A helical minibinder against a YdeI/OmpD-associated protein

The binder covered a broad surface on its target, a bacteriocin-protection protein of the YdeI/OmpD-associated family. One part was a helical face with exposed aromatic side chains, bordered by lysines and arginines, and another was a patch of strands and nearby loops. The binder had 65 residues in three helices.

Target sequence: MAVDRPTIYFASQQDWEAWLEDNHEDSPGVWIKMAKKAAGIPSINHKEALEEALCFGWIDGQAKSLDEQYTLRMFTPRRARSTWSKINVGHIERLTNEGRVRPAGQREVDAAKADGRWDAAYSSQATIEVPEDFAQALKAKPEALTFFDSLTKTARWPFLFRLATIKKPETRTRRITQYVELLGEGKTLH

Starting binder sequence: SDEEDEIIQEAMEEYIYDEDFEGAIDYLQFQIDQTDDEEMLKFLKMMLKVVKESKEEYEKEEEEQ

Structure prediction before any mutation:
Amino acid sequence: MAVDRPTIYFASQQDWEAWLEDNHEDSPGVWIKMAKKAAGIPSINHKEALEEALCFGWIDGQAKSLDEQYTLRMFTPRRARSTWSKINVGHIERLTNEGRVRPAGQREVDAAKADGRWDAAYSSQATIEVPEDFAQALKAKPEALTFFDSLTKTARWPFLFRLATIKKPETRTRRITQYVELLGEGKTLH
Amino acid sequence: SDEEDEIIQEAMEEYIYDEDFEGAIDYLQFQIDQTDDEEMLKFLKMMLKVVKESKEEYEKEEEEQ
Repeated sequence: MAVDRPTIYFASQQDWEAWLEDNHEDSPGVWIKMAKKAAGIPSINHKEALEEALCFGWIDGQAKSLDEQYTLRMFTPRRARSTWSKINVGHIERLTNEGRVRPAGQREVDAAKADGRWDAAYSSQATIEVPEDFAQALKAKPEALTFFDSLTKTARWPFLFRLATIKKPETRTRRITQYVELLGEGKTLH
Repeated sequence: SDEEDEIIQEAMEEYIYDEDFEGAIDYLQFQIDQTDDEEMLKFLKMMLKVVKESKEEYEKEEEEQ
């Protein structure tokens, strides 16, 4: 049987905080109805929603467009052993310094520290890593490697994402060759 | 910002792992709908284009089997 999650509009961070205060222990989650920026409607935004969620041991999930004025973002309690991102570790550190983290949020932090998820998140990469075969191909062509290393994370991302989605080995090899040639010419994707 | 870019890239890694192209597209559209920052919009639209193109290529590989 599917989990039933209500859809709720919050005009402000304070309204969301009050809802969490009353519901964070008993609710399986909520779809927050957020106004799109173009709509010009008063609304909680994603940053505000995420910060309060983290304070109560909750996390964001799926997103879906509702209509021209609103989008939906799912927020749920963290599951046992859920993964922590480096970015969310940073958010929690700041929120802790501000005195905003609630007992439920602190329990999730303590659990992550106790079982190694916190340290793993802190040392993790925030972006797709360079796969070994692409790294070896870059090392074989110093001009391409030098140019690739000069790129921002944003400019590297299209190469890494496209490679990560290729299933066939011969397609992957061909694409790596093409990307190394492009990089050797000082060119980027897009 | 660099931190916002990293959050989005990390989310895309999760979608890639699950081979969930539809989820990746929905997520990027959500981010586009939530920002008025011109630089962020350019970044998000580039990512959306890449994801959609990768989905088409992935589906063609499936058909060739």

All structures and binding outcomes here were computed rather than measured. Each design was made from the running best and compared with it. Substituted residues always belong to the binder.

Design 1. With glutamate in place of Met47 and glutamine in place of Glu61, predicted binding was far weaker. In the binder's third helix, Met47 had rested on the target's Trp157, while Glu61 had hydrogen-bonded to the backbone of target Lys167. The new complex could not be modelled reliably, so no new contacts could be read. A charge forced against an aromatic ring was a plausible cause, and the starting design remained the running best.

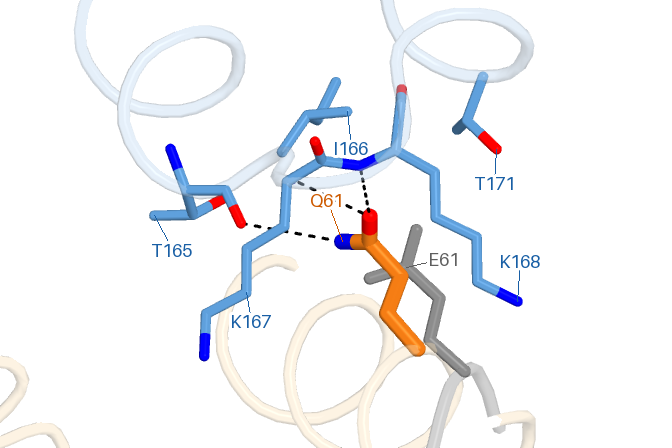
Glutamine (orange) in place of Glu61 (gray), with target residues including Lys167 and Lys168 in blue. Here and below, any dashes link polar atoms that lie close in one sampled model; some don't hold up in repeat predictions, and the text doesn't count them.

Design 2. Asparagine in place of Glu13, tyrosine in place of Phe21 and methionine in place of Gln34 were together predicted to stabilize the complex. Glu13 had leaned on target Ile128; asparagine kept that contact and added a hydrogen bond to the backbone of target Ala126. Tyr21 met target Thr165 as phenylalanine had. The new methionine gave up a hydrogen bond to target Ala35 but stayed against the target's own Met34, a suitably nonpolar partner. All three were carried forward.

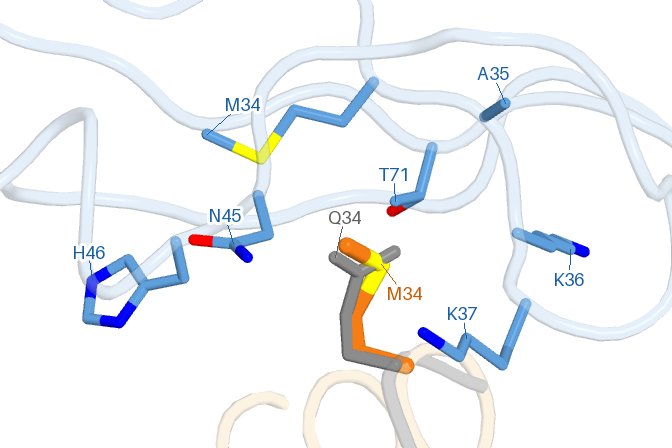
Methionine in place of binder Gln34, near the target's Met34, Ala35 and Thr71.

Design 3. Methionine in place of Gln9 and alanine in place of Met12 gave a design that outperformed the running best in silico. In the first helix, Gln9 had lain against target Trp157, whereas methionine also reached Lys153 and Thr154. Ala12 largely withdrew from that tryptophan, and binder Asn13 gained a hydrogen bond to it. The pair may have fitted around the ring more comfortably, and both were kept.

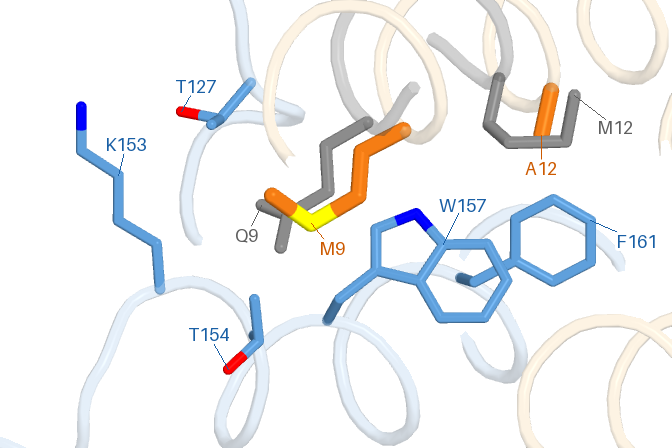
Methionine in place of Gln9 and alanine in place of Met12, around target Lys153, Thr154 and Trp157.

Design 4. Histidine in place of Gln31 and phenylalanine in place of Met40 made predicted binding stronger. Neither original residue had a persistent target contact. His31 only grazed the target's His46 and Arg73, and Phe40 had no lasting partner, although binder Met34 now reached target Thr71. These small changes did not clearly explain the gain, but this became the running best.

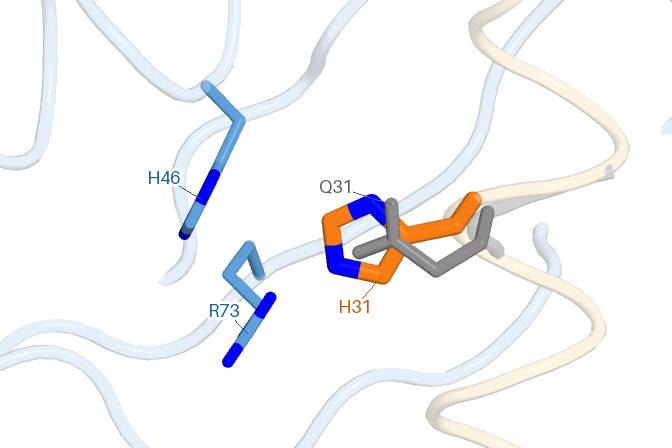
Histidine in place of Gln31, beside target His46 and Arg73.

Design 5. Phenylalanine in place of Met9 and tyrosine in place of Phe43 were predicted to destabilize the complex severely. Phe9 kept the target's Lys153 and Trp157 but lost Thr154, which Tyr43 still touched as its predecessor had. A rigid ring may have fitted worse than flexible methionine, or the added hydroxyl may have been poorly accommodated. Neither was kept.

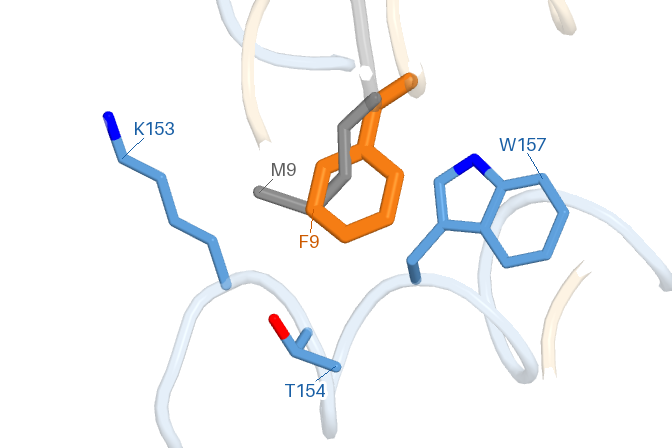
Phenylalanine in place of Met9, near target Lys153, Thr154 and Trp157.

Design 6. With alanine in place of Glu6 and glycine in place of Ser54, the binder underperformed in silico. Ala6 lost the salt bridge to target Lys153, and Gly54 only brushed target Thr165, against which serine had packed. Glycine also tends to loosen helices, so either substitution could have contributed. Both were dropped.

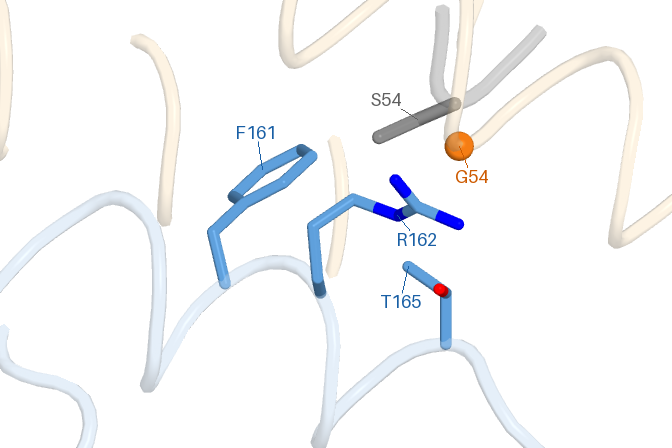
Glycine in place of Ser54, facing target Phe161, Arg162 and Thr165.

Design 7. Glycine in place of Met46 and proline in place of Val50 left predicted binding much weaker. Between them, the original side chains had covered the target's Trp157, Pro158, Phe161, Arg162 and His190. Glycine retained only a faint touch on His190, and proline packed only against Arg162. The pair probably both stripped the hydrophobic center of the interface and disturbed the third helix, and it was discarded.

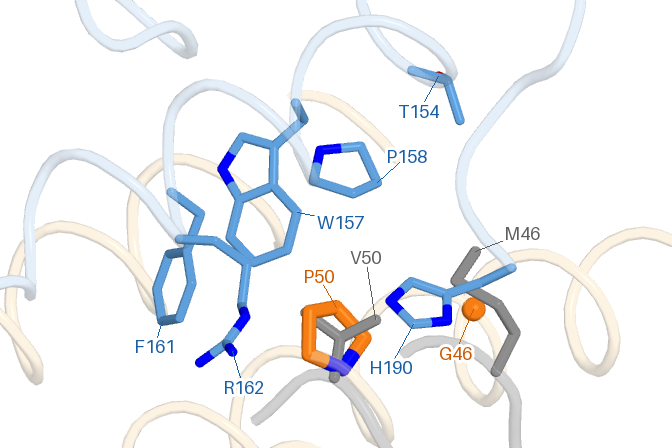
Proline in place of Val50 and glycine in place of Met46, opposite target Trp157, Pro158, Phe161, Arg162 and His190.

Design 8. Leucine in place of Glu53 and glutamine in place of Ser54 were predicted to destabilize the complex. Leucine could not reproduce the salt bridge to target Arg162, although binder Glu57 picked one up. Gln54 packed on target Phe161 and Arg162 and hydrogen-bonded to Thr165, but binder Tyr21 and Tyr58 lost contacts. The longer side chain may have crowded its neighbors. The running best stood.

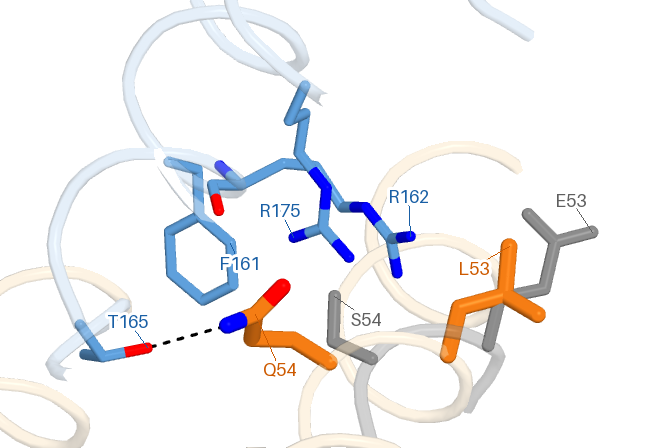
Glutamine in place of Ser54 and leucine in place of Glu53, near target Phe161, Arg162 and Thr165.

Design 9. This design combined aspartate in place of Glu10, valine in place of Ile16, tyrosine in place of Glu19 and tyrosine in place of Phe30, and it underperformed badly in silico. Asp10 loosened its contact with target Ala126, Val16 stayed on target Phe161, and Tyr19 forfeited the salt bridge to target Lys167. Tyr30 remained on the strand patch and added a hydrogen bond to target His46, perhaps at the cost of burying a polar group. No single cause could be isolated, and none was retained.

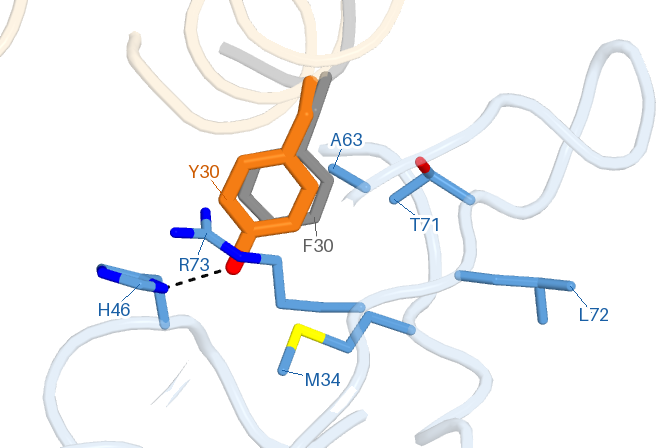
Tyrosine in place of Phe30, among target Met34, His46, Ala63, Thr71 and Arg73.

Design 10. Glutamine in place of Glu10 and glutamate in place of Asp36 left predicted binding essentially unchanged. Gln10 only skimmed target Ala126, where glutamate had packed, and Glu36 lay against target Lys37 as aspartate had. The charge at binder position 10 thus seemed dispensable, but neither substitution was adopted.

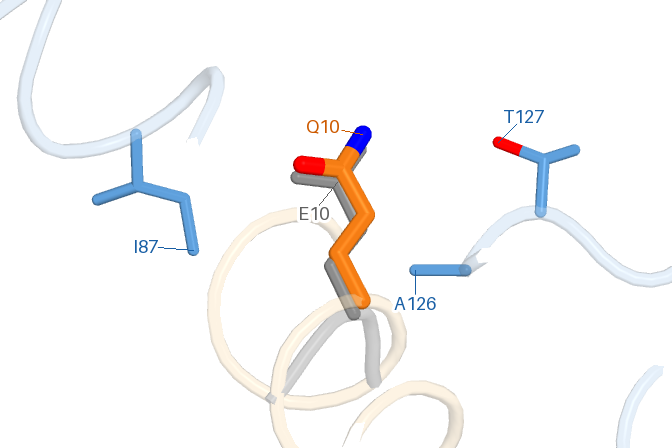
Glutamine in place of Glu10, near target Ile87, Ala126 and Thr127.

Design 11. With histidine in place of Ile7, asparagine in place of Glu10, and alanine in place of both Ile16 and Ser54, predicted binding was stronger. His7 kept the contact with target Ile87, and Asn10 added a hydrogen bond to target Gln125. Ala16 stayed on target Phe161, while position 54 shifted from target Thr165 onto that same ring. Small, helix-favoring side chains may have let the binder settle closely there, though the credit could not be divided. All four entered the running best.

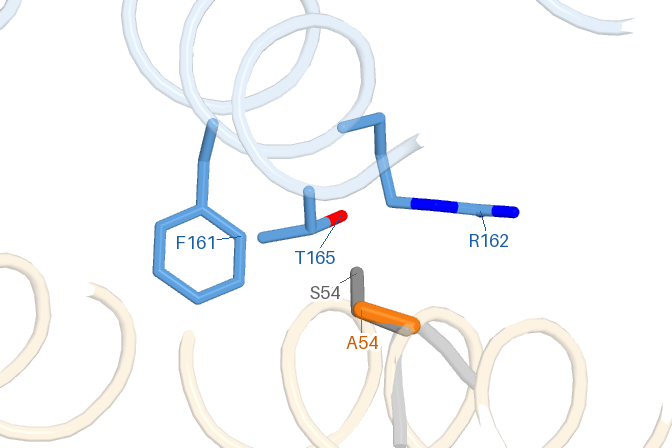
Alanine in place of Ser54, with target Phe161, Arg162 and Thr165.

Design 12. Lysine in place of Glu39 and aspartate in place of Glu61 made no real difference in silico. Position 39 had no stable target partner with either charge. The shorter Asp61 kept target Lys168 but lost its contacts with Lys167, as did binder Glu62, suggesting some tolerance at this end of the helix. The running best was unchanged.

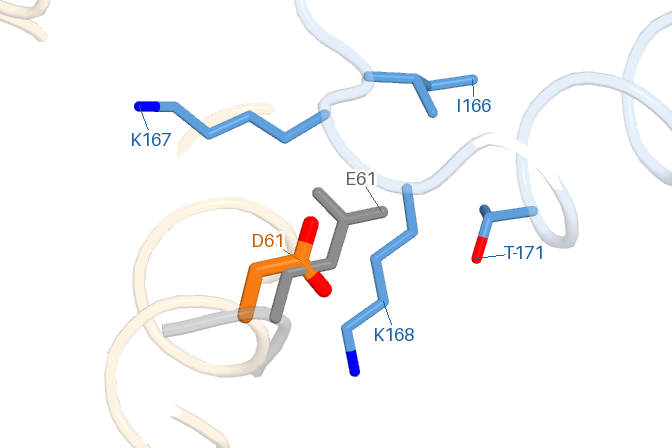
Aspartate in place of Glu61, near target Lys167 and Lys168.

Design 13. Lysine in place of Glu6, tryptophan in place of Phe30, glutamate in place of Asp36 and tyrosine in place of Phe43 were predicted to destabilize the complex greatly. Lys6 lost the salt bridge and brought a like charge near target Lys153. The bulkier Trp30 gained a hydrogen bond to target Thr71 but lost Leu72. Glu36 and Tyr43 kept their partners, although Tyr43 had now appeared in two large predicted losses. The set was rejected.

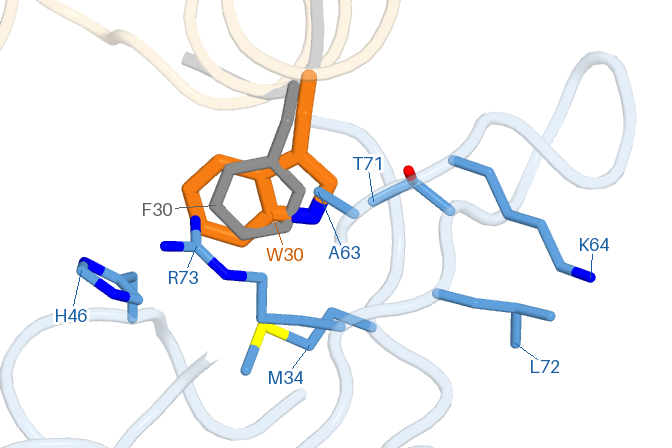
Tryptophan in place of Phe30, among target Met34, His46, Thr71, Leu72 and Arg73.

Design 14. Histidine in place of Tyr15 and alanine in place of His31 gave weaker predicted binding. Tyr15 had lightly touched target Gln62, and His31 the target's His46 and Arg73. Those contacts vanished, along with that of binder Phe30 with target Leu72. The rings at this rim may have helped seat the binder, and the originals were retained.

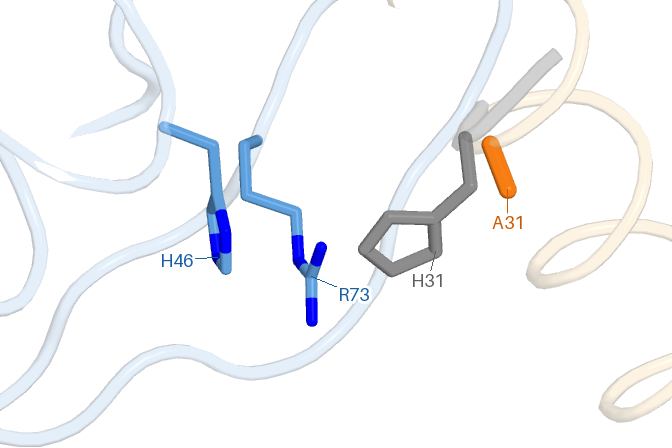
Alanine in place of His31, near target His46 and Arg73.

Design 15. With aspartate in place of Glu6, leucine in place of Met9, glutamine in place of Met34 and aspartate in place of Glu61, the design underperformed in silico. Asp6 preserved the salt bridge to target Lys153, but Leu9 lost target Thr154 and Asp61 again lost target Lys167. Gln34 traded packing on the target's Met34, Asn45 and Thr71 for hydrogen bonds at Ala35 and His46. Lost packing was a plausible explanation, and none was kept.

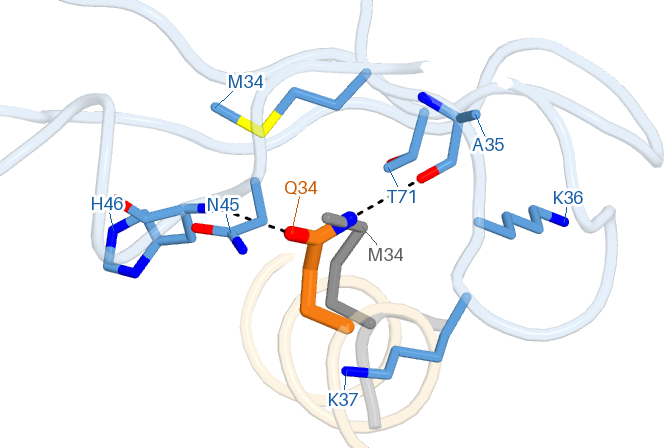
Glutamine in place of binder Met34, near the target's Met34, Ala35, Asn45, His46 and Thr71.

Design 11 was the overall best, carrying the substitutions of designs 2, 3, 4 and 11. Its predicted binding was far stronger than the starting design's, and its interface was modelled with confidence.

Final binder sequence: SDEEDEHIMNAANEYAYDEDYEGAIDYLQFHIDMTDDEEFLKFLKMMLKVVKEAKEEYEKEEEEQ

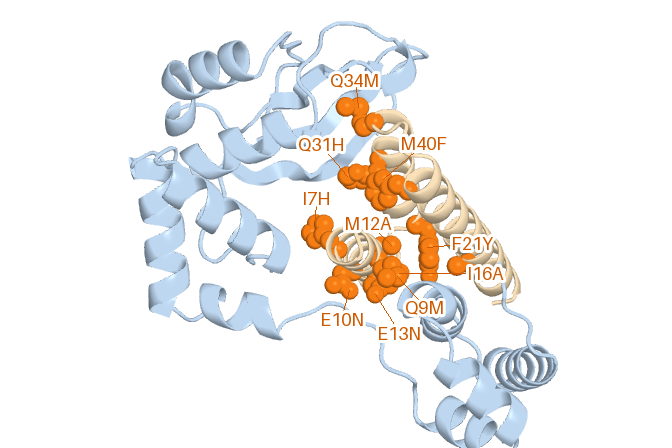
The final complex, with the target in pale blue, the binder in pale orange and side chains that differ from the start as orange spheres.

Because substitutions came in groups, the preferences at individual positions remain inferences. The predictions favored nonpolar cover for the target's Trp157 and Phe161, supplied by binder Met9, Met46, Met47, Val50 and Val51, with alanines at 16 and 54. They favored Phe43 against target Thr154, and Phe30 and Met34 on the strand patch, with His31 at its rim. Around these, they favored binder Asn10 and Asn13 bonding to the loop at target Gln125 and Ala126, and acids at binder positions 6, 53 and 57 facing target Lys153, Arg162 and Arg175. They disfavored designs with charge at binder position 47, glycine or proline in the third helix, larger or more polar rings at 30 and 43, or lost salt bridges to target Lys153 and Arg162.